The target is a DUF4440 domain-containing protein from Pseudomonadota, or possibly one domain of it.

Target sequence: MTFKYFFSSSMLALSMVTGCSHVPGTASAPDTQAEQYIVDCSRDWAESVVTGNRSKRRIYFADDFIGTDTKGRRYDKSQVTRETGPAKQIISNTLDEINVRFFGDTAIAHGSETWTRKDGSTGRYVWTDIWIKRSGQWQIIAAQDAAVPVPTPPRNDGT

Starting minibinder sequence: EGWKEAIDFLEELLEKNRGKEETERPVEEFAKEFKLTPEQLERFRALFRKLAGNPDFHPNMRVYGGKAERIYDDLLEFLEKEIKKR

The two are predicted to dock like this:
């Protein structure tokens, strides 16, 4: 008679495997395409300040988005997706840096942008944005903005 | 310099007075600080009231909404001509 009783080790192996197995794989492949999408959307958000074209924003902003601006004021999707004309006084608003970290279906984007006015003055924001994947779509659900000193003085050669 | 200080003060006044019906006090405060002439004051008042009364106005670059940006750009252009050129 071989073995009448059974290993409880198969139940232990299942427990150990379950606890460790959700770390790998999916994070690396979706992260590459998802990272590029988040970067492209973040660049669109920055550049559409100048162009005024808000059509792409309507796609990547979640309906439940809430941001906090540099003055501590809340803002929502309706405010950031409102159509505008091209800016008259803002020459550029450039995404300088962005670093995206993935936590399953959540991502945190740390970035900065620099704007220049027509008179040569400049300003810089740093921000933390929260993205979520829902129904196969990455959308931004939160933002926290801060105004920071410009590392290089603006060029002020005239009008 | 004085231009940046004027812009920073303007943004502070607009934020504090967003949606408020009384706008004469902040208009007079700005005009006194930056020594606007009577003609300059009248133009500034008109533009300031349009912005303070506009719920869509948001000077943050990440928010920057529609028609309010055009009014704000007009106000900045006016101030550039009248204050920065001095």
């Amino acid at each position: 008679m071989t073995f009448k009783y059974f290993f409880s080790s198969s139940m232990l192996a299942l427990s150990m495997v379950t606890g460790c197995s959700h770390v790998p794989g999916t994070a690396s492949a979706p992260d590459t395409q998802a990272e590029q999408y988040i970067v492209d959307c973040s660049r669109d958000w920055a550049e559409s300040v100048v162009t005024g074209n808000r059509s792409k924003r309507r796609i990547y902003f979640a309906d439940d988005f809430i941001g906090t601006d540099t003055k501590g004021r809340r803002y929502d999707k309706s405010q950031v997706t409102r159509e505008t004309g091209p800016a008259k006084q803002i020459i550029s608003n450039t995404l300088d840096e962005i670093n995206v970290r993935f936590f399953g279906d959540t991502a945190i984007a740390h970035g900065s942008e620099t704007w220049t006015r027509k008179d040569g003055s400049t300003g810089r924001y740093v921000w933390t944005d929260i993205w979520i994947k829902r129904s196969g779509q990455w959308q931004i659900i939160a933002a926290q903005d801060a105004a920071v000193p410009v590392p290089t003085p603006p060029r002020n050669d005239g009008t | 310099e004085g231009w940046k200080e004027a812009i920073d003060f303007l943004e502070e006044l607009l934020e504090k007075n967003r949606g408020k019906e009384e706008t004469e006090r902040p208009v007079e405060e700005f005009a006194k600080e930056f020594k606007l002439t009577p003609e300059q004051l009248e133009r500034f008042r008109a533009l300031f009231r349009k912005l303070a009364g506009n719920p869509d106005f948001h000077p943050n670059m990440r928010v920057y909404g529609g028609k309010a940006e055009r009014i704000y750009d007009d106000l900045l252009e006016f101030l550039e001509k009248e204050i920065k050129k001095r």

All structures and binding effects described here are computed, not measured.

## Candidate 1

Binding-wise, the variant carrying p.His58Glu and p.Glu77Asp is predicted to be impaired. In the starting design, the first template, binder loop residue His58 packs and hydrogen-bonds against target Asp69, while Glu77 in helix 4 only grazes the target. The variant cannot be placed reliably. Repulsion between Glu58 and Asp69 is plausible, although neither replacement is tested alone.

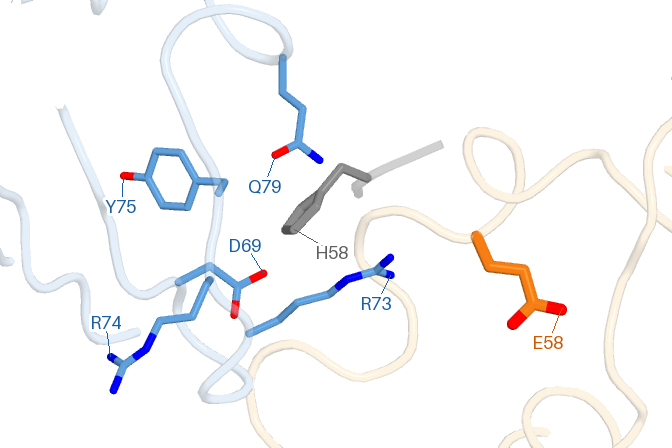
Replacement p.His58Glu overlaid on the template pose near target Asp69 and Arg73, with the old side chain gray, the new orange and target residues blue. Throughout, dashed lines are the polar contacts of just the one model drawn; a bond that most other predictions lack is treated as absent in the text.

## Candidate 2

The predicted consequence of p.Glu11Asn, p.Arg70Asn and p.Glu77Ser is strengthened binding, and this becomes the template. In helix 4, Ser77 and Glu80 gain hydrogen bonds to target Gln89, while Asn70 gives up a marginal contact with target Lys88. Helix 1 loses the salt bridges from Glu11 and Glu15 to target Arg117 and Arg73, but gains packing at target Lys118 and Asp119. The new contacts may outweigh those losses.

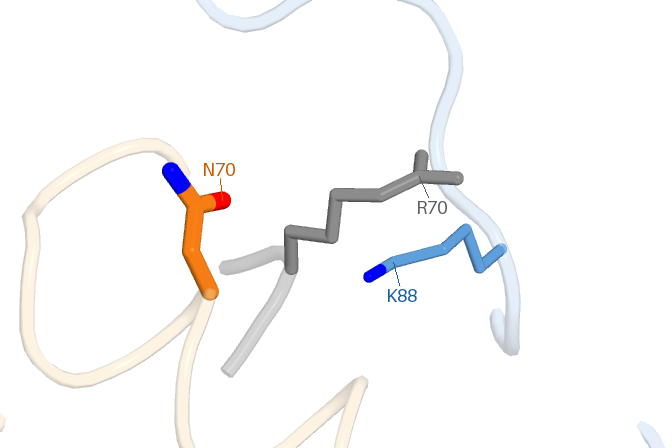
Replacement p.Arg70Asn beside target Lys88.

## Candidate 3

With p.His58Gln and p.Tyr72Gly, the binder is expected to bind much worse, and its position becomes uncertain. The template hydrogen-bonds to target Asp69 through His58, whereas Tyr72 merely brushes target Arg117. Glycine there could destabilize helix 4, damaging the fold more than any particular contact.

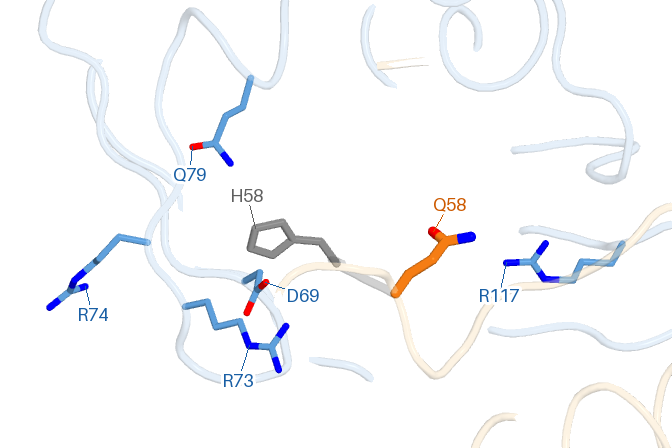
Replacement p.His58Gln overlaid on the template pose near target Asp69 and Arg73.

## Candidate 4

The computed verdict on p.Arg18Glu and p.Tyr72Met is reduced binding. In the loop after helix 1, Glu18 turns a like-charge encounter with target Arg73 into a salt bridge, while Met72 makes no lasting contact. However, the binder shifts, and Trp3 and Ile7 lose packing against target Lys118 and Asp119, respectively. A favorable charge pair apparently cannot offset the wider disturbance.

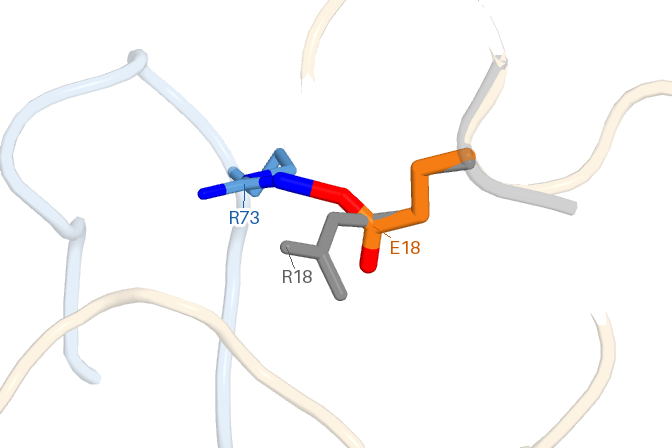
Replacement p.Arg18Glu beside target Arg73, with the old binder overlaid on the new pose.

## Candidate 5

The modelled outcome of p.Glu21Lys, p.His58Ser and p.Pro59Ile for target engagement is a loss. Loop position 21 has no stable target contact before or after. Ser58 gives up the hydrogen bond to target Asp69, Ile59 lacks the backbone hydrogen bond to target Tyr125, and binder Trp3 loses its packing. Which replacement is responsible remains unresolved.

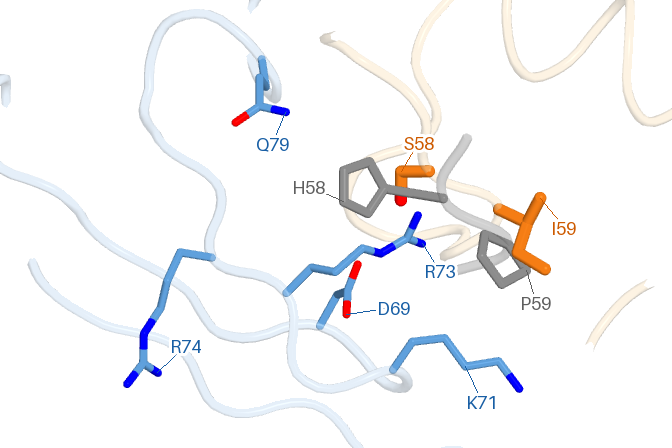
Replacements p.His58Ser and p.Pro59Ile near target Asp69 and Arg73.

## Candidate 6

In binding terms, the p.Phe57Lys, p.Arg62Glu and p.Gly65Trp variant is predicted to be severely impaired, with no dependable placement. In the template loop, Phe57 and Gly65 scarcely reach the target, but Arg62 packs against target Trp45 and Trp127 and forms salt bridges with Glu113, Asp129 and Asp145. This acidic, aromatic pocket suits arginine and should repel glutamate, making the charge reversal the leading suspect.

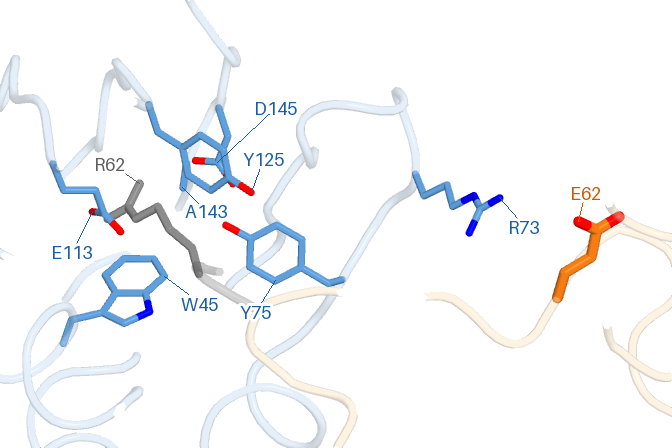
Replacement p.Arg62Glu overlaid on the template pose among target Trp45, Glu113 and Asp145.

## Candidate 7

The expected consequence of p.Arg18Gln, p.Tyr72Phe and p.Glu80Asp is greatly weakened binding, without a trustworthy pose. Template Glu80, in helix 4, hydrogen-bonds to target Gln89 and pairs with Lys118, and the shorter aspartate may fall short of both. Arg18 and Tyr72 make no comparable contacts, but their replacements may also contribute.

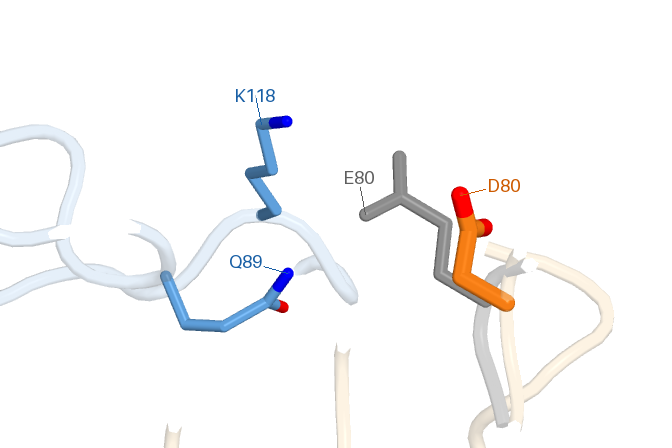
Replacement p.Glu80Asp overlaid on the template pose near target Gln89 and Lys118.

## Candidate 8

Given p.Met61Ile and p.Asp73Asn, the binder is predicted to bind far worse, and no reliable complex emerges. Template loop residue Met61 packs among target Ile90, Trp115 and Tyr125, where branched isoleucine may fit less well than flexible methionine. Neutralizing binder Asp73, in helix 4, also removes a negative charge beside target Lys88.

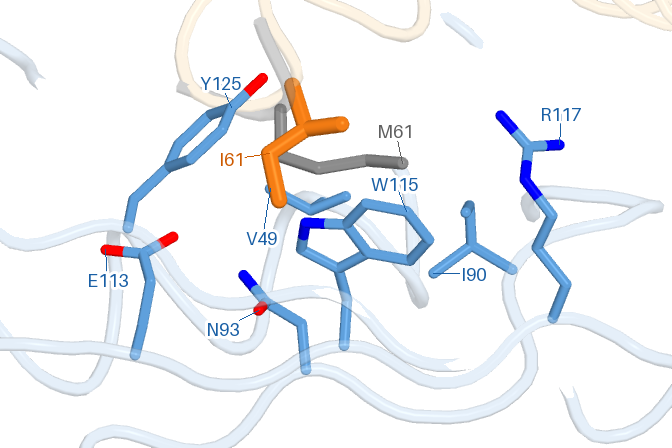
Replacement p.Met61Ile near target Val49, Ile90, Trp115 and Tyr125.

## Candidate 9

The modelled verdict on p.His58Gln and p.Val63Tyr is reduced binding. Gln58 loses the hydrogen bond to target Asp69. In the same loop, Tyr63 supplies one instead, retains valine's packing on target Tyr75 and reaches Val80. The added contacts do not yield a gain, perhaps because the ring is too bulky for this site.

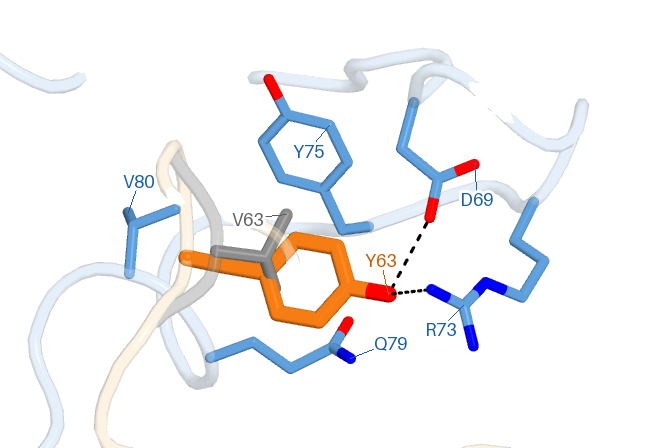
Replacement p.Val63Tyr near target Asp69, Tyr75 and Val80.

## Candidate 10

For engagement of the target, the predicted outcome of p.Phe9Tyr and p.Glu69Ala is an improvement, and both enter the template. Position 9 in helix 1 stays clear of the target, and Ala69 in helix 4 only skims target Thr84. Elsewhere, binder Lys4 gains packing on target Asp119, and Glu15 recovers its salt bridge with target Arg73. The effect therefore appears indirect.

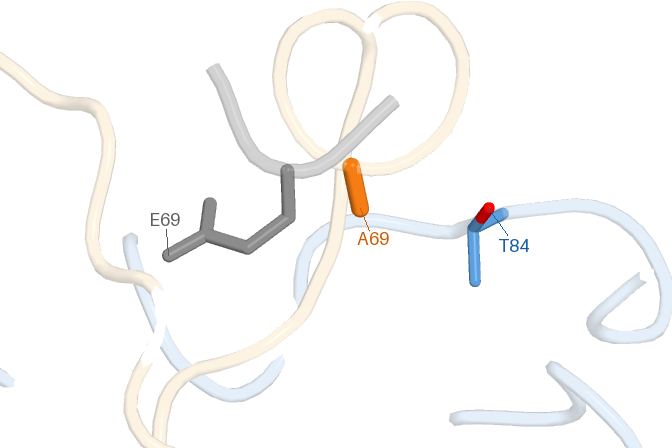
Replacement p.Glu69Ala beside target Thr84.

## Candidate 11

Binding-wise, the p.His58Ser and p.Pro59Ile variant is computed to be improved, and it becomes the template. Ser58 again forfeits the hydrogen bond to target Asp69, and position 59 remains peripheral. The backbone of binder Gly66 exchanges its hydrogen bond to target Glu83 for one to Thr84, suggesting that the loop resettles. Candidate 5 contains the same pair, so its loss may reflect p.Glu21Lys or the earlier template.

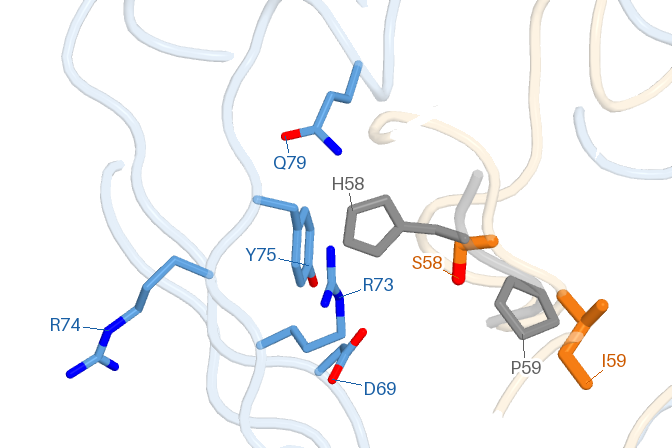
Replacements p.His58Ser and p.Pro59Ile near target Asp69, Arg73 and Tyr75.

## Candidate 12

The computed consequence of p.Lys4Arg and p.Gly66Pro is sharply weakened binding. In helix 1, Arg4 loses lysine's packing on target Ser121. Pro66 packs on target Arg82 but loses the loop's hydrogen bond to Thr84, and binder Asn70 no longer bonds to the backbone of target Gly85. Proline, which is rigid and lacks an amide hydrogen, may distort the approach to helix 4.

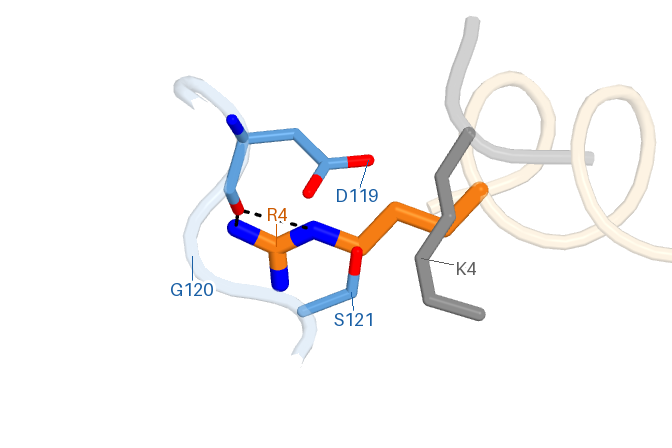
Replacement p.Lys4Arg near target Asp119, Gly120 and Ser121.

## Candidate 13

With p.Lys4His and p.Gly66Gln, the binder is expected to bind much worse. His4 loses steady contact with the target, Gln66 loses the backbone hydrogen bond to target Thr84, and the binder shifts, shedding packing by Trp3, Ile7 and Met61. Position 66 may need glycine's small size and flexibility, although both candidates that alter it also replace Lys4.

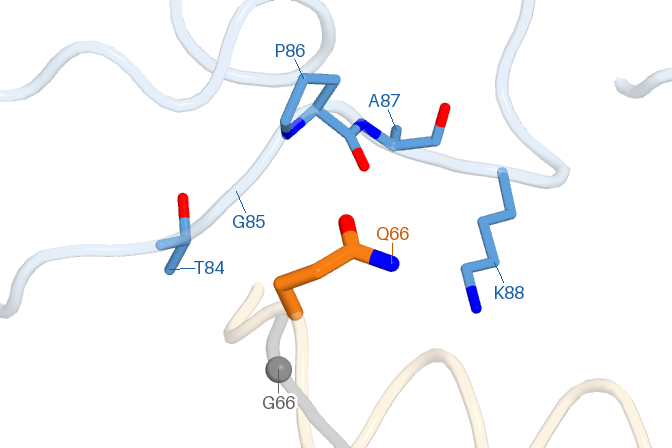
Replacement p.Gly66Gln beside target Thr84 to Lys88, with the old binder overlaid on the new pose.

## Candidate 14

The predicted verdict on p.Met61Gln and p.Val63Ile is reduced binding. Gln61 still packs on target Val49, Trp115 and Tyr125 but loses Ile90, while Ile63 keeps target Tyr75 and adds Asp69. Binder Asn60 also loses its hydrogen bond to target Thr70. A polar amide probably suits the hydrophobic pocket less well than methionine does.

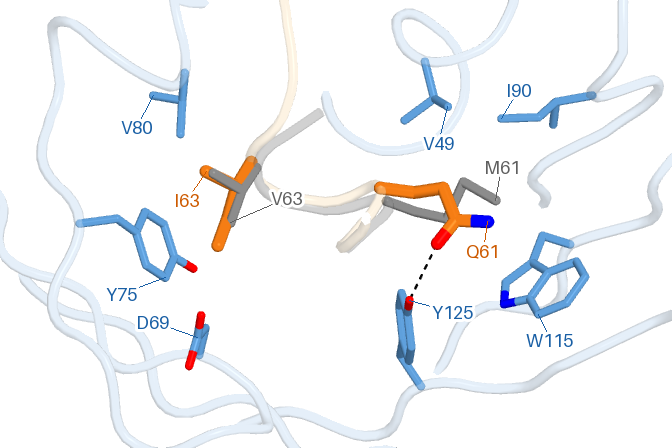
Replacements p.Met61Gln and p.Val63Ile among target Val49, Tyr75, Ile90, Trp115 and Tyr125.

## Candidate 15

The modelled outcome of p.Ile7Thr and p.Arg62Glu for engagement is a large loss, leaving the binder's placement unresolved. Template Ile7 packs from helix 1 onto target Asp119, while Arg62 pairs with target Glu113, Asp129 and Asp145. The same charge reversal accompanies different replacements in candidate 6, strengthening the inference that this pocket rejects a negative side chain.

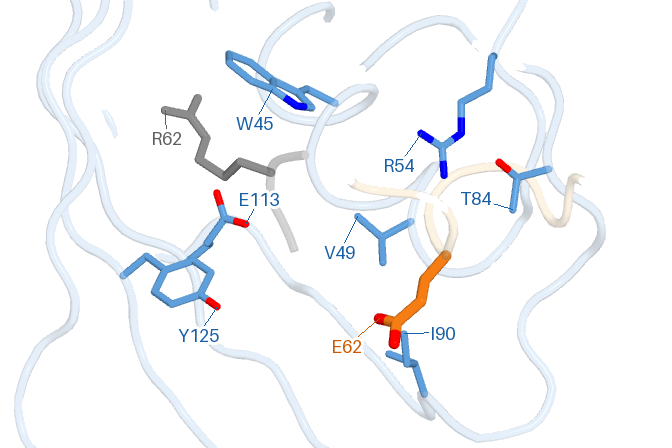
Replacement p.Arg62Glu overlaid on the template pose near target Trp45, Glu113 and Tyr125.

## Candidate 16

In binding terms, the p.Glu5Asp and p.Ile7Val variant is predicted to be improved, and both replacements join the template. Position 5 in helix 1 remains away from the target, and the smaller Val7 preserves packing on target Asp119. Binder Asp73 gains a salt bridge with target Lys88, which may help, but the local contacts do not explain the gain.

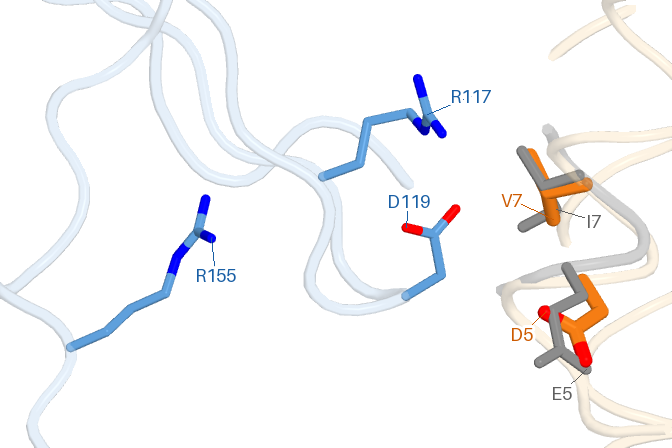
Replacements p.Ile7Val and p.Glu5Asp near target Arg117 and Asp119.

## Candidate 17

The expected consequence of p.Ala69Pro and p.Asp73Glu is greatly weakened binding. Pro69 packs more closely on target Thr84. Glu73 retains aspartate's packing and hydrogen bonds to the target backbone but loses the salt bridge with Lys88, and binder Asn70 loses its bond to target Gly85. A longer acid, a proline in the helix, or both may misalign helix 4.

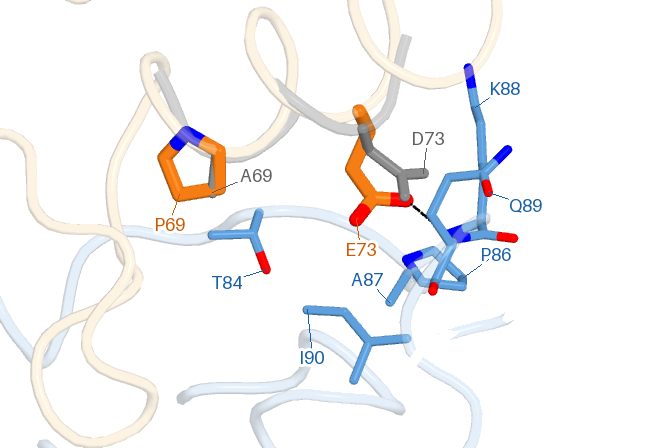
Replacements p.Asp73Glu and p.Ala69Pro near target Thr84, Lys88 and Gln89.

## What the predictions favor

The best design is candidate 16, which also carries the replacements of candidates 2, 10 and 11. It is predicted to bind far better than the starting design, with a confidently modelled interface.

Final sequence: EGWKDAVDYLNELLEKNRGKEETERPVEEFAKEFKLTPEQLERFRALFRKLAGNPDFSINMRVYGGKAANIYDDLLSFLEKEIKKR

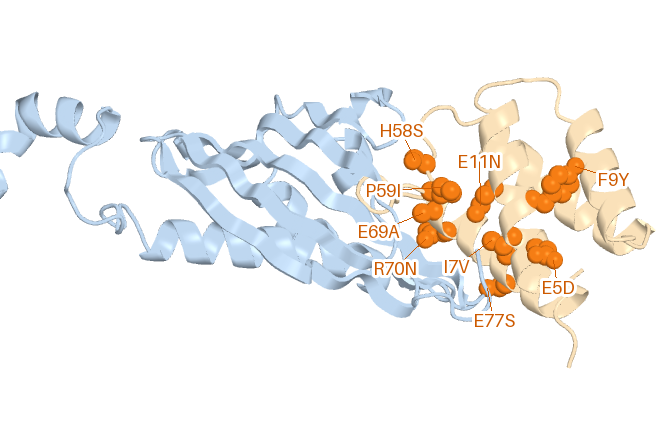
The final complex, with the target pale blue, the binder pale orange and side chains that differ from the start as orange spheres.

The predictions favor a binder loop that fills adjoining target pockets: positively charged Arg62 among Glu113, Asp129, Asp145 and nearby tryptophans, and flexible, hydrophobic Met61 against Val49, Ile90, Trp115 and Tyr125. Compact Val63 rests on target Tyr75, and Gly66 hydrogen-bonds to Thr84. Histidine at position 58 is dispensable.

In helix 4, they favor small polar residues and acids of suitable length: Asn70 at the backbone of target Gly85, Asp73 and Asp74 at Lys88, Ser77 at Gln89, and Glu80 at Gln89 and Lys118. Helix 1 packs Trp3, Lys4 and Val7 around target Asp119, while Asp8 and Glu15 pair with target Arg117 and Arg73.

Because replacements are only tested in combination, the cautions are inferences. The clearest is against an acid at binder position 62. The predictions also disfavor branched or polar residues at 61, larger ones at 63, proline at 69, and replacement of Lys4, Gly66, Tyr72, Asp73 or Glu80.